Engineer: One tryptophan stands out on this target. It sits on a loop, the only one in the patch our nanobody covers, with lysines close by. The target is the HisA-type isomerase of Cenarchaeum symbiosum, an enzyme of histidine biosynthesis. Here are the sequences, each numbered sequentially along its chain, so the nanobody numbers follow no antibody scheme.
Target: MKVIPAIDLMDGQVVRLRRGKAKDKTVYSDDPVKVALTWEKDGADMLHIVDLDATLGRGNNIDMIRNITDAVSIPVEAAGGLRSIDLVAGALEGADRVVLGTLAFRDRDALREILESYGSKKIVISVDHVKGKIMVDGWRENTGINLVDAMQGFVGAGFTEFLLTDVDRDGMMQGPETDTLGKVCRMSDSHVIASGGITVPGDVKSVRDAGAWGVILGKALYEGKVSVKGAISC
Starting binder: QVQLVESGGGLVQAEGSLRLSCLVSGDDFKYAVLGWYRQAPGKQREFVARILTPSIIRYADSVRGRFTISKDNSKKTLYLQMGSLQPEDTAVYYCRLTGDTSYWGQGTQVTVSS
What does the starting interface look like?

Analyst: The tryptophan is the target's Trp213, and the binder's Asp100, in CDR3, packs against it. In CDR2, binder Arg50 pairs with the target's Asp96 and Arg58 with its Asp70. In CDR3, binder Arg96 hydrogen-bonds to the target's loop backbone at Ser73 and Ile74. Everything here is computed, not measured: the structures are models, and each verdict on binding is a prediction drawn from a score of the modelled interface. A step replaces the running best only if it is predicted to improve on it.

Engineer: First step: L52F, I56Y and T101F. In CDR2, Leu52 packs on the target's Leu92, Tyr118 and Lys122, and Ile56 on its Ala89, Glu93 and Tyr118. Thr101, in CDR3, only grazes Pro75. Would this variant be a stronger or a weaker candidate for binding the target?

Analyst: Much weaker, by prediction. The model finds no reliable placement for the variant, so there are no new contacts to read. Three larger aromatic rings may simply be too bulky for a surface that fitted smaller side chains, but the swaps can't be separated. The starting design stays the running best.

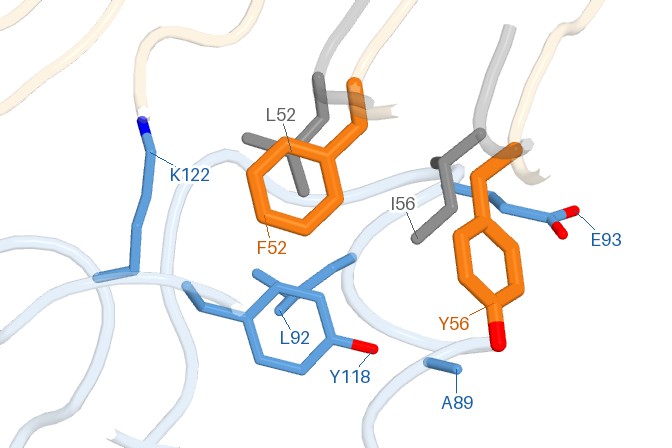
L52F and I56Y near the target's Ala89, Leu92, Glu93, Tyr118 and Lys122, with the old side chains gray, the new ones orange and the target's residues blue. Dashes in these pictures mark polar contacts in a single prediction; the text goes by what most predictions agree on, which may be fewer bonds.

Engineer: Next, V33T and D100L. Val33, in CDR1, packs on the target's Lys122, and Asp100 on Trp213. Tell me whether the variant gains or loses affinity for the target.

Analyst: It is predicted to gain affinity, plainly. Thr33 now hydrogen-bonds to Lys122, and Leu100 packs on both Lys121 and Trp213. A nonpolar leucine probably suits the tryptophan better than a charged aspartate, though the two swaps share the credit. Both carry forward in the new running best.

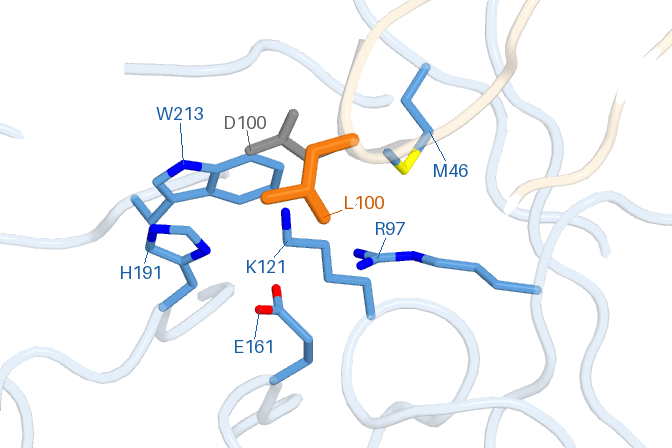
D100L beside the target's Lys121, Glu161, His191 and Trp213.

Engineer: Thinking about Y31H with I56V for the binder. Tyr31, in CDR1, hydrogen-bonds through its side chain to the backbone of the target's Glu116 and packs on Ser117, Tyr118 and Gly119. Ile56 still packs on Ala89, Glu93 and Tyr118. Worth it?

Analyst: Not for binding; no real change is predicted. His31 keeps Tyr118 and Gly119 but drops the bond to Glu116, while Val56 holds all of isoleucine's contacts and adds Leu92. Valine is nonpolar like isoleucine, which may be why that side holds. A tie isn't carried forward, so Tyr31 and Ile56 remain.

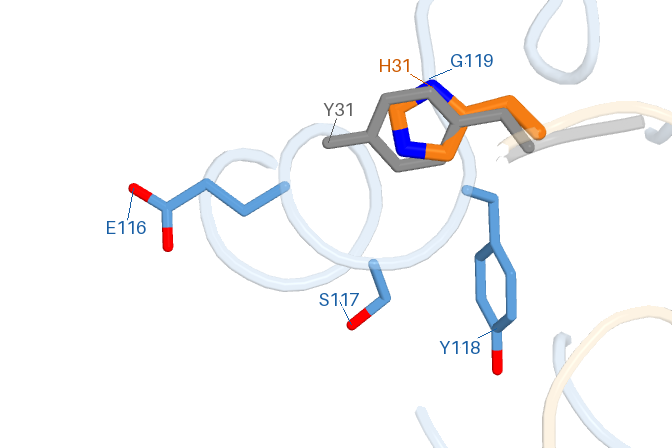
Y31H near the target's Glu116, Ser117, Tyr118 and Gly119.

Engineer: Now R50G, L52S and L100V. Arg50 pairs with the target's Asp96 and hydrogen-bonds to the backbone of Leu92, Gly94 and Ala95. Leu52 packs on Leu92 and Tyr118, and Leu100 on Lys121 and Trp213. True or false: the variant would outperform the running best in binding the target.

Analyst: False; it is predicted to underperform by a wide margin. Again the model settles on no trustworthy placement. Glycine has no side chain to replace arginine's charge, a likely part of the loss, but the three swaps arrive together. The running best stands.

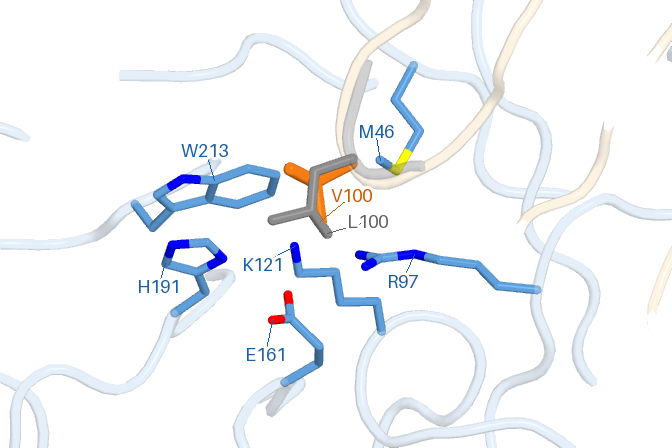
L100V beside the target's Lys121, Glu161, His191 and Trp213.

Engineer: If we make I56A, R58I and G99A, do we lose affinity? Ile56 has its packing on Ala89, Glu93 and Tyr118. Arg58 pairs with the target's Asp70, hydrogen-bonds to the backbone of Glu93 and packs on Arg66, a like charge. Gly99, in CDR3, just brushes Pro75.

Analyst: Yes, affinity is predicted to fall, plainly. Ala56 holds no steady contact, Ile58 keeps only Glu93, and Ala99 adds little. Binder Arg50 also leaves Asp96 for Asp70. Isoleucine can't pair with Asp70, so Arg50 may be drawn into the vacancy. None of the three is kept.

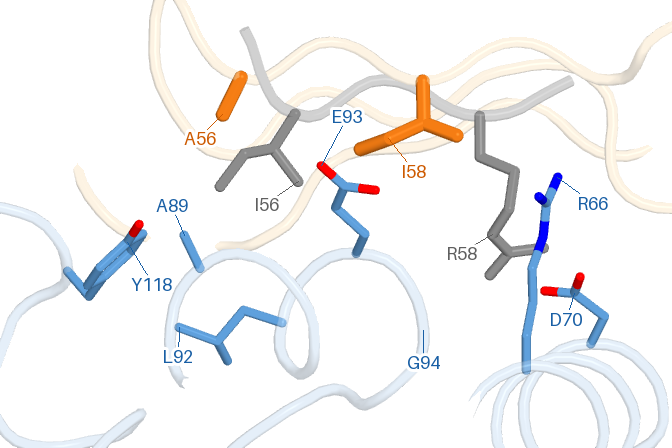
I56A and R58I near the target's Arg66, Asp70, Ala89, Glu93 and Tyr118.

Engineer: I'm planning to introduce Y31H, G99L and T101E. Tyr31 has its bond to the backbone of Glu116 and its packing on Ser117 through Gly119. Gly99 and Thr101 each only skim the target's Pro75. What happens to binding?

Analyst: Binding is predicted to increase, plainly. His31 packs on Tyr118 and Gly119, Leu99 packs on Lys121 and Lys122, and Glu101 forms a salt bridge with Lys2, on a target strand. Opposite charges make that last contact a plausible help. Y31H made no difference when paired with I56V, which hints at the CDR3 swaps, but nothing here isolates them. All three join the running best.

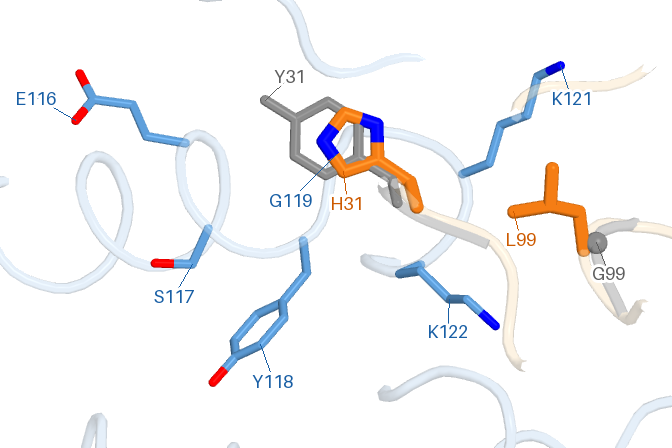
Y31H and G99L near the target's Tyr118, Gly119, Lys121 and Lys122.

Engineer: From there, H31K and R58I. His31 packs on Tyr118 and Gly119. Arg58 has its Asp70 salt bridge, its bond to the backbone of Glu93, and packing on Arg66 and Glu93. Would this variant be a stronger or a weaker candidate?

Analyst: Weaker, by prediction, and plainly so. Lys31 keeps histidine's packing and adds hydrogen bonds to the backbone of Glu116 and Ser117. Ile58 still packs on Arg66 and Glu93 but loses the charge pairing, and Arg50 again swings from Asp96 to Asp70. That repeat makes R58I the likelier culprit, though not a proven one. His31 and Arg58 stay.

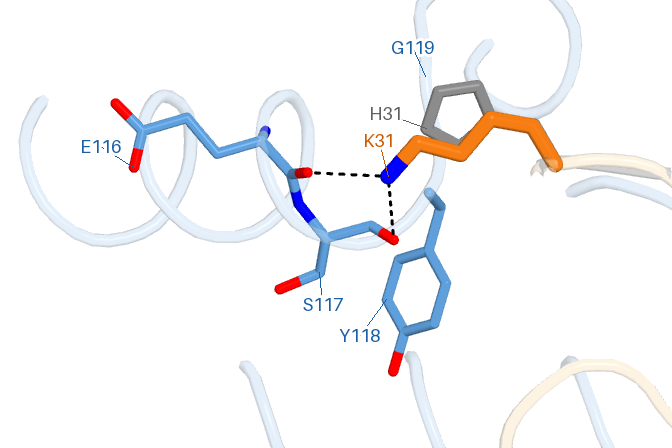
H31K near the target's Glu116, Ser117, Tyr118 and Gly119.

Engineer: Next, D27F, R96Y and L100F. Asp27, in CDR1, pairs with the target's Lys121. Arg96 hydrogen-bonds to the backbone of Val72, Ser73 and Ile74. Leu100 packs on Lys121 and Trp213. Does the variant gain or lose affinity?

Analyst: It is predicted to lose affinity, plainly. Phe27 and Tyr96 hold no steady contact, while Phe100 reaches further, adding Glu161 and His191 to leucine's partners. The likely cost is two charged side chains replaced by uncharged ones, which the wider packing at 100 doesn't offset. The running best is unchanged.

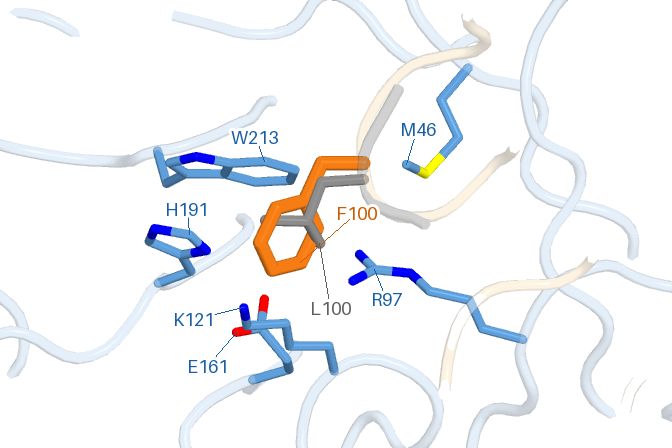
L100F beside the target's Lys121, Glu161, His191 and Trp213.

Engineer: Thinking about R50V and S102P. Arg50 has its Asp96 salt bridge and hydrogen bonds to the backbone from Leu92 through Ala95. Ser102, in CDR3, hydrogen-bonds to the backbone of Ser73. Worth it?

Analyst: Probably not; binding is predicted to fall sharply. Val50 touches nothing steadily. Pro102 packs on Ser73 and Pro75 without the hydrogen bond, and Arg96 loses its bonds to Val72 and Ile74. Valine is short and uncharged, so it can't do arginine's work, though S102P may contribute. Both old residues stay.

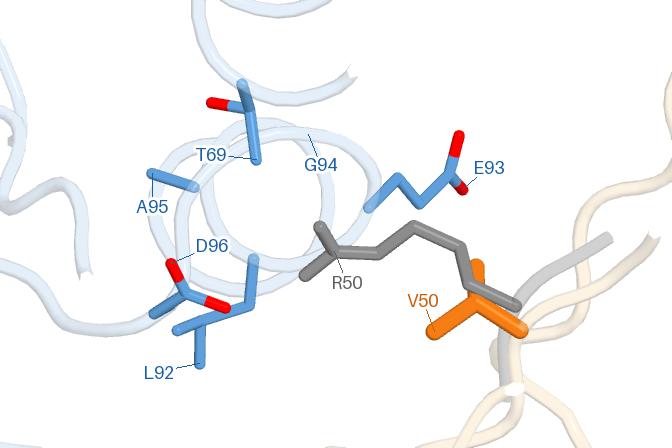
R50V near the target's Leu92, Glu93, Gly94, Ala95 and Asp96.

Engineer: Then H31W, I56K and T98F. His31 packs on Tyr118 and Gly119, and Ile56 on Ala89, Glu93 and Tyr118. Thr98, in CDR3, packs on Pro75 and Asp96, and its backbone hydrogen-bonds to Lys122. True or false: this outperforms the running best.

Analyst: False; it is predicted to fall far short. Trp31 adds Glu116 and a backbone hydrogen bond to Lys122, and Phe98 adds Arg97 but loses threonine's backbone bond. Lys56 has only faint contact left. A charged lysine is probably a poor stand-in for isoleucine's nonpolar packing, though all three swaps are suspects. None goes forward.

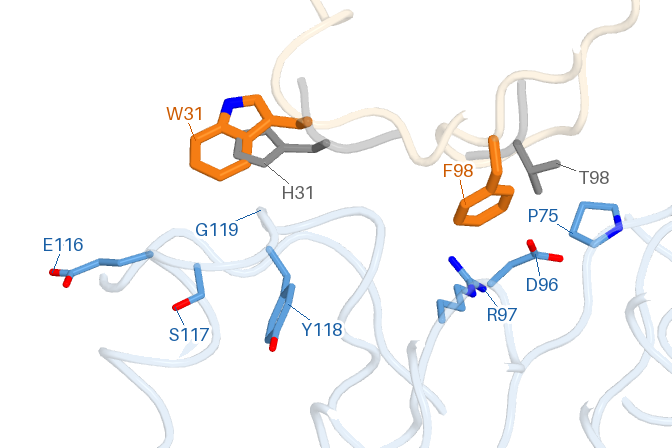
H31W and T98F near the target's Pro75, Asp96, Arg97, Glu116, Tyr118 and Gly119.

Engineer: If we make R96H and L100F, do we lose affinity? Arg96 has its three backbone bonds along Val72 to Ile74, and Leu100 its packing on Lys121 and Trp213.

Analyst: Yes, a large fall in affinity is predicted. His96 scarcely reaches Ser73, while Phe100 again spreads over Lys121, Glu161, His191 and Trp213. Histidine is shorter than arginine, which probably costs the loop its hydrogen bonds. L100F can't be cleared, since it has never been tried alone. The running best holds.

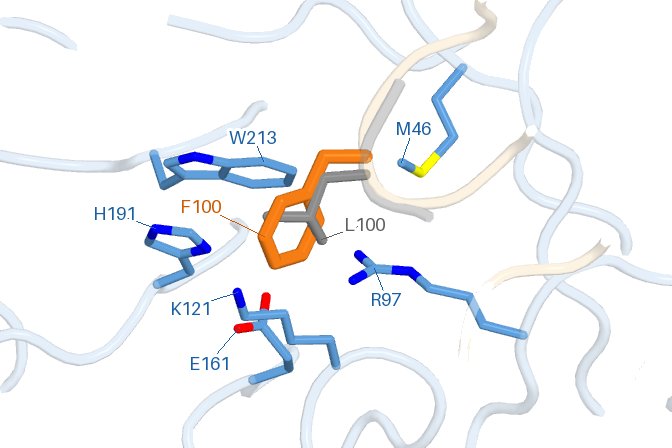
L100F beside the target's Lys121, Glu161, His191 and Trp213.

Engineer: I'm planning to introduce R50T and R96T. Arg50 holds Asp96 and the backbone from Leu92 to Ala95, and Arg96 holds the backbone from Val72 to Ile74. What happens to binding?

Analyst: Binding is predicted to decrease sharply. Neither threonine keeps a steady contact with the target. Threonine is short and uncharged, so both anchors are probably lost at once, and the step can't say which matters more. Both arginines remain.

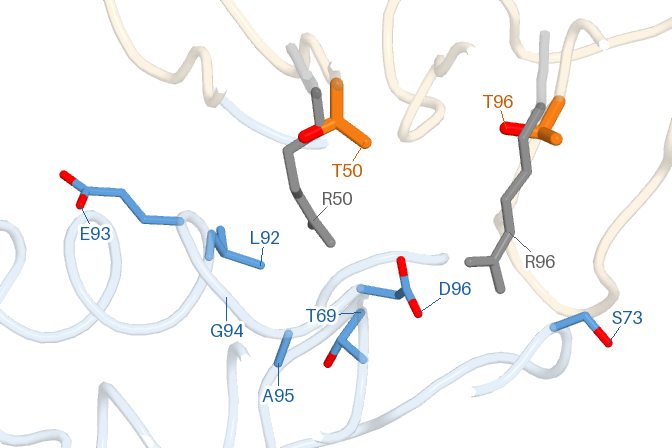
R50T and R96T near the target's Ser73, Leu92, Glu93, Gly94, Ala95 and Asp96.

Engineer: Now T53I, L99A and L100D. Thr53, in CDR2, packs on Tyr118, Leu99 on Lys121 and Lys122, and Leu100 on Lys121 and Trp213. Stronger or weaker candidate?

Analyst: Weaker, by prediction, and plainly. Ile53 makes only light contact with Ser117 and Tyr118, and Ala99 keeps Lys121 alone. Asp100 still packs on Lys121 and Trp213 but lies close to the target's Glu161. Two negative charges so near each other probably hurt, though the smaller Ala99 may too. The running best keeps its two leucines.

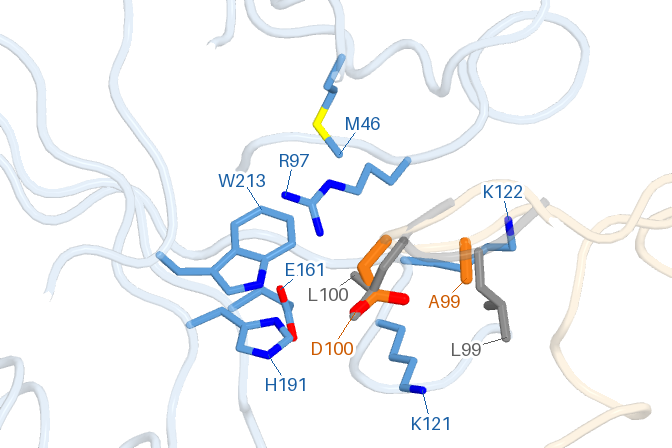
L99A and L100D near the target's Lys121, Lys122, Glu161 and Trp213.

Engineer: Same two CDR3 positions: L99Y and L100H, replacing the packing on Lys121, Lys122 and Trp213. Does the variant gain or lose affinity?

Analyst: It is predicted to lose a great deal of affinity. Tyr99 packs on Lys121 but not Lys122, and His100 keeps both of leucine's partners. Nearby, Arg96 loses its bond to Val72 and Thr98 its backbone bond to Lys122. These modest changes don't fully explain so large a drop. Neither swap is kept.

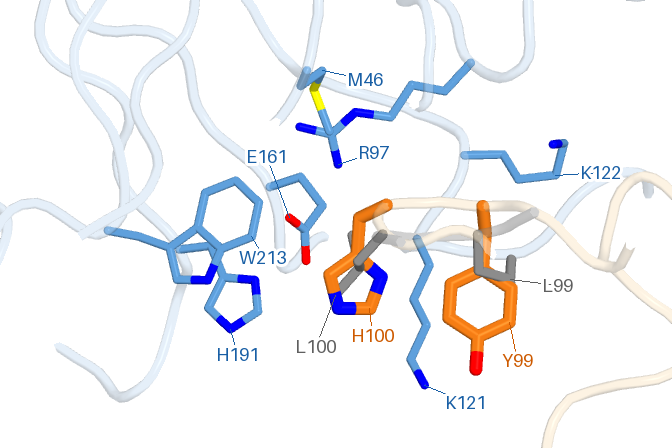
L99Y and L100H near the target's Lys121, Lys122 and Trp213.

Engineer: Thinking about I56V, L99P and L100M. Ile56 has Ala89, Glu93 and Tyr118, Leu99 the two lysines, and Leu100 Lys121 and Trp213. Worth it?

Analyst: Probably not; a large drop in binding is predicted. Val56 keeps only Glu93. Pro99 adds Asp96 and Arg97 to the lysines, and Met100 adds Glu161 and His191, yet Thr33 loses its hydrogen bond to Lys122. The wider CDR3 contacts don't account for the result. Proline's rigidity may disturb the loop, but that is a guess. Nothing is carried forward.

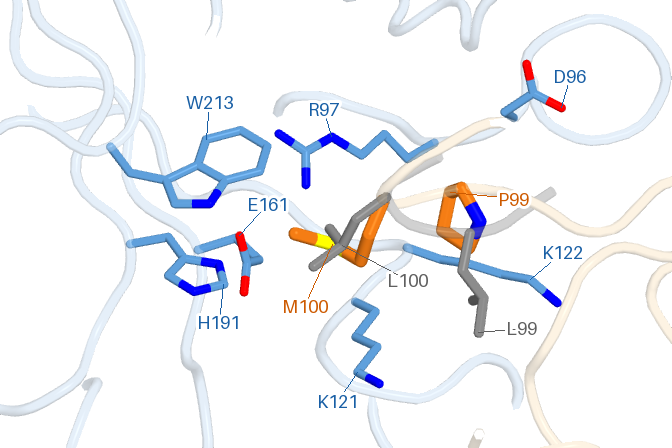
L99P and L100M near the target's Asp96, Arg97, Lys121, Lys122, His191 and Trp213.

Engineer: Next, R50K, T98Y and L100R. Arg50 has Asp96 and the backbone from Leu92 to Ala95. Thr98 has Pro75, Asp96 and its backbone bond to Lys122. Leu100 has Lys121 and Trp213. True or false: this outperforms the running best.

Analyst: False; it is predicted to underperform badly. Lys50 keeps bonds to the backbone of Leu92, Glu93 and Gly94 but loses the Asp96 salt bridge. Tyr98 packs more widely, without the backbone bond. Arg100 pairs with Glu161 and bonds to His191, but sits by the like-charged Lys121. That repulsion may count against it, though the blame can't be divided. All three old residues stay.

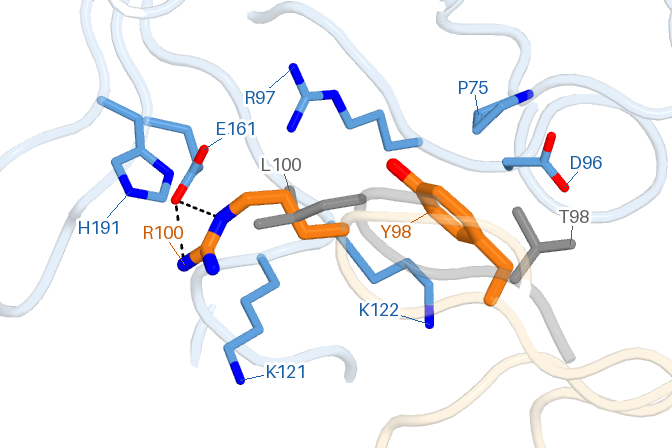
T98Y and L100R near the target's Pro75, Asp96, Arg97, Lys121, Glu161 and His191.

Engineer: If we make R50W and R58F, do we lose affinity? Arg50 holds Asp96 and the neighbouring backbone, while Arg58 holds Asp70 and the backbone of Glu93.

Analyst: Yes, affinity is predicted to fall steeply. The model gives no dependable placement, so there are no contacts to compare. Aromatic rings can't replace two positive charges facing Asp70 and Asp96, which is the likely reason. Both arginines stay in the running best.

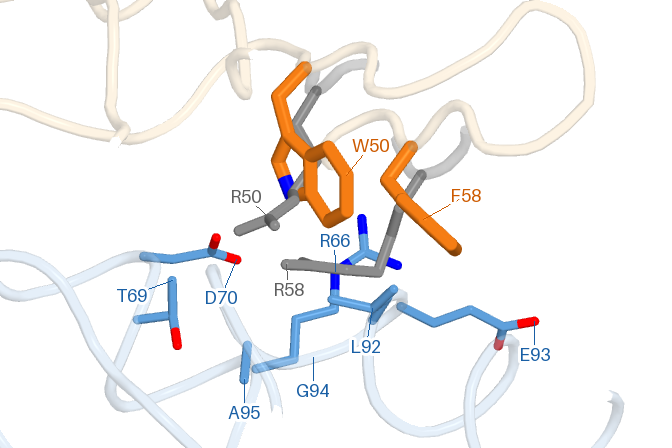
R50W and R58F near the target's Arg66, Asp70, Leu92, Glu93, Gly94 and Ala95.

Engineer: So which design comes out on top?

Analyst: The one from the step that added Y31H, G99L and T101E to V33T and D100L. It is predicted to bind far better than the start.
Final binder: QVQLVESGGGLVQAEGSLRLSCLVSGDDFKHATLGWYRQAPGKQREFVARILTPSIIRYADSVRGRFTISKDNSKKTLYLQMGSLQPEDTAVYYCRLTLLESYWGQGTQVTVSS

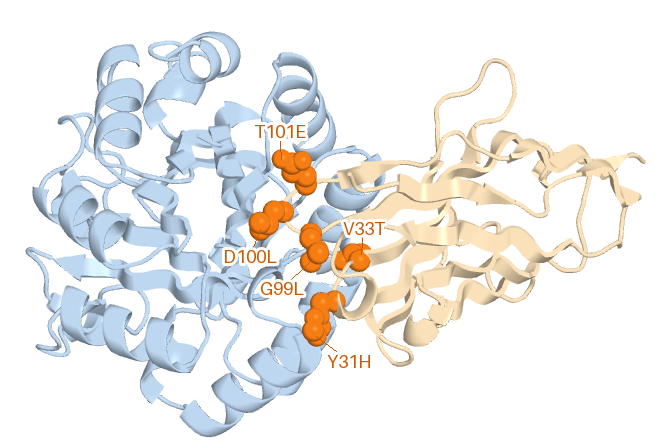
The whole final complex, target pale blue and binder pale orange, with the side chains that differ from the start as orange spheres.

Engineer: What does this target want from a binder?

Analyst: The predictions favor three arginines first. Arg50 reaches Asp96 and the backbone beside it, Arg58 pairs with Asp70, and Arg96 holds the loop at Val72 to Ile74. Every step that replaced one was predicted to fall, and even lysine at 50 came in a losing set, though always with other swaps.

Around Trp213 and Lys121, they favor leucine at 100. Valine, methionine, phenylalanine, histidine, arginine and aspartate all came in losing steps, even where they touched more of the target, so wider contact is no guarantee. Leucine at 99, over the two lysines, also outlasted alanine, tyrosine and proline.

Position 56 wants a nonpolar side chain: isoleucine is the safe choice, valine gave one tie and one loss, and alanine and lysine came only in losses. Position 31 looks more forgiving, with tyrosine and histidine close to interchangeable. Thr33 at Lys122, Asp27 at Lys121 and Glu101 at Lys2 offer polar or acidic partners to the target's lysines.

What to avoid is giving up an arginine, placing a negative charge near Glu161, or crowding CDR2 and Thr98 with large aromatics. Since no swap was tested alone, these are leanings, not rules.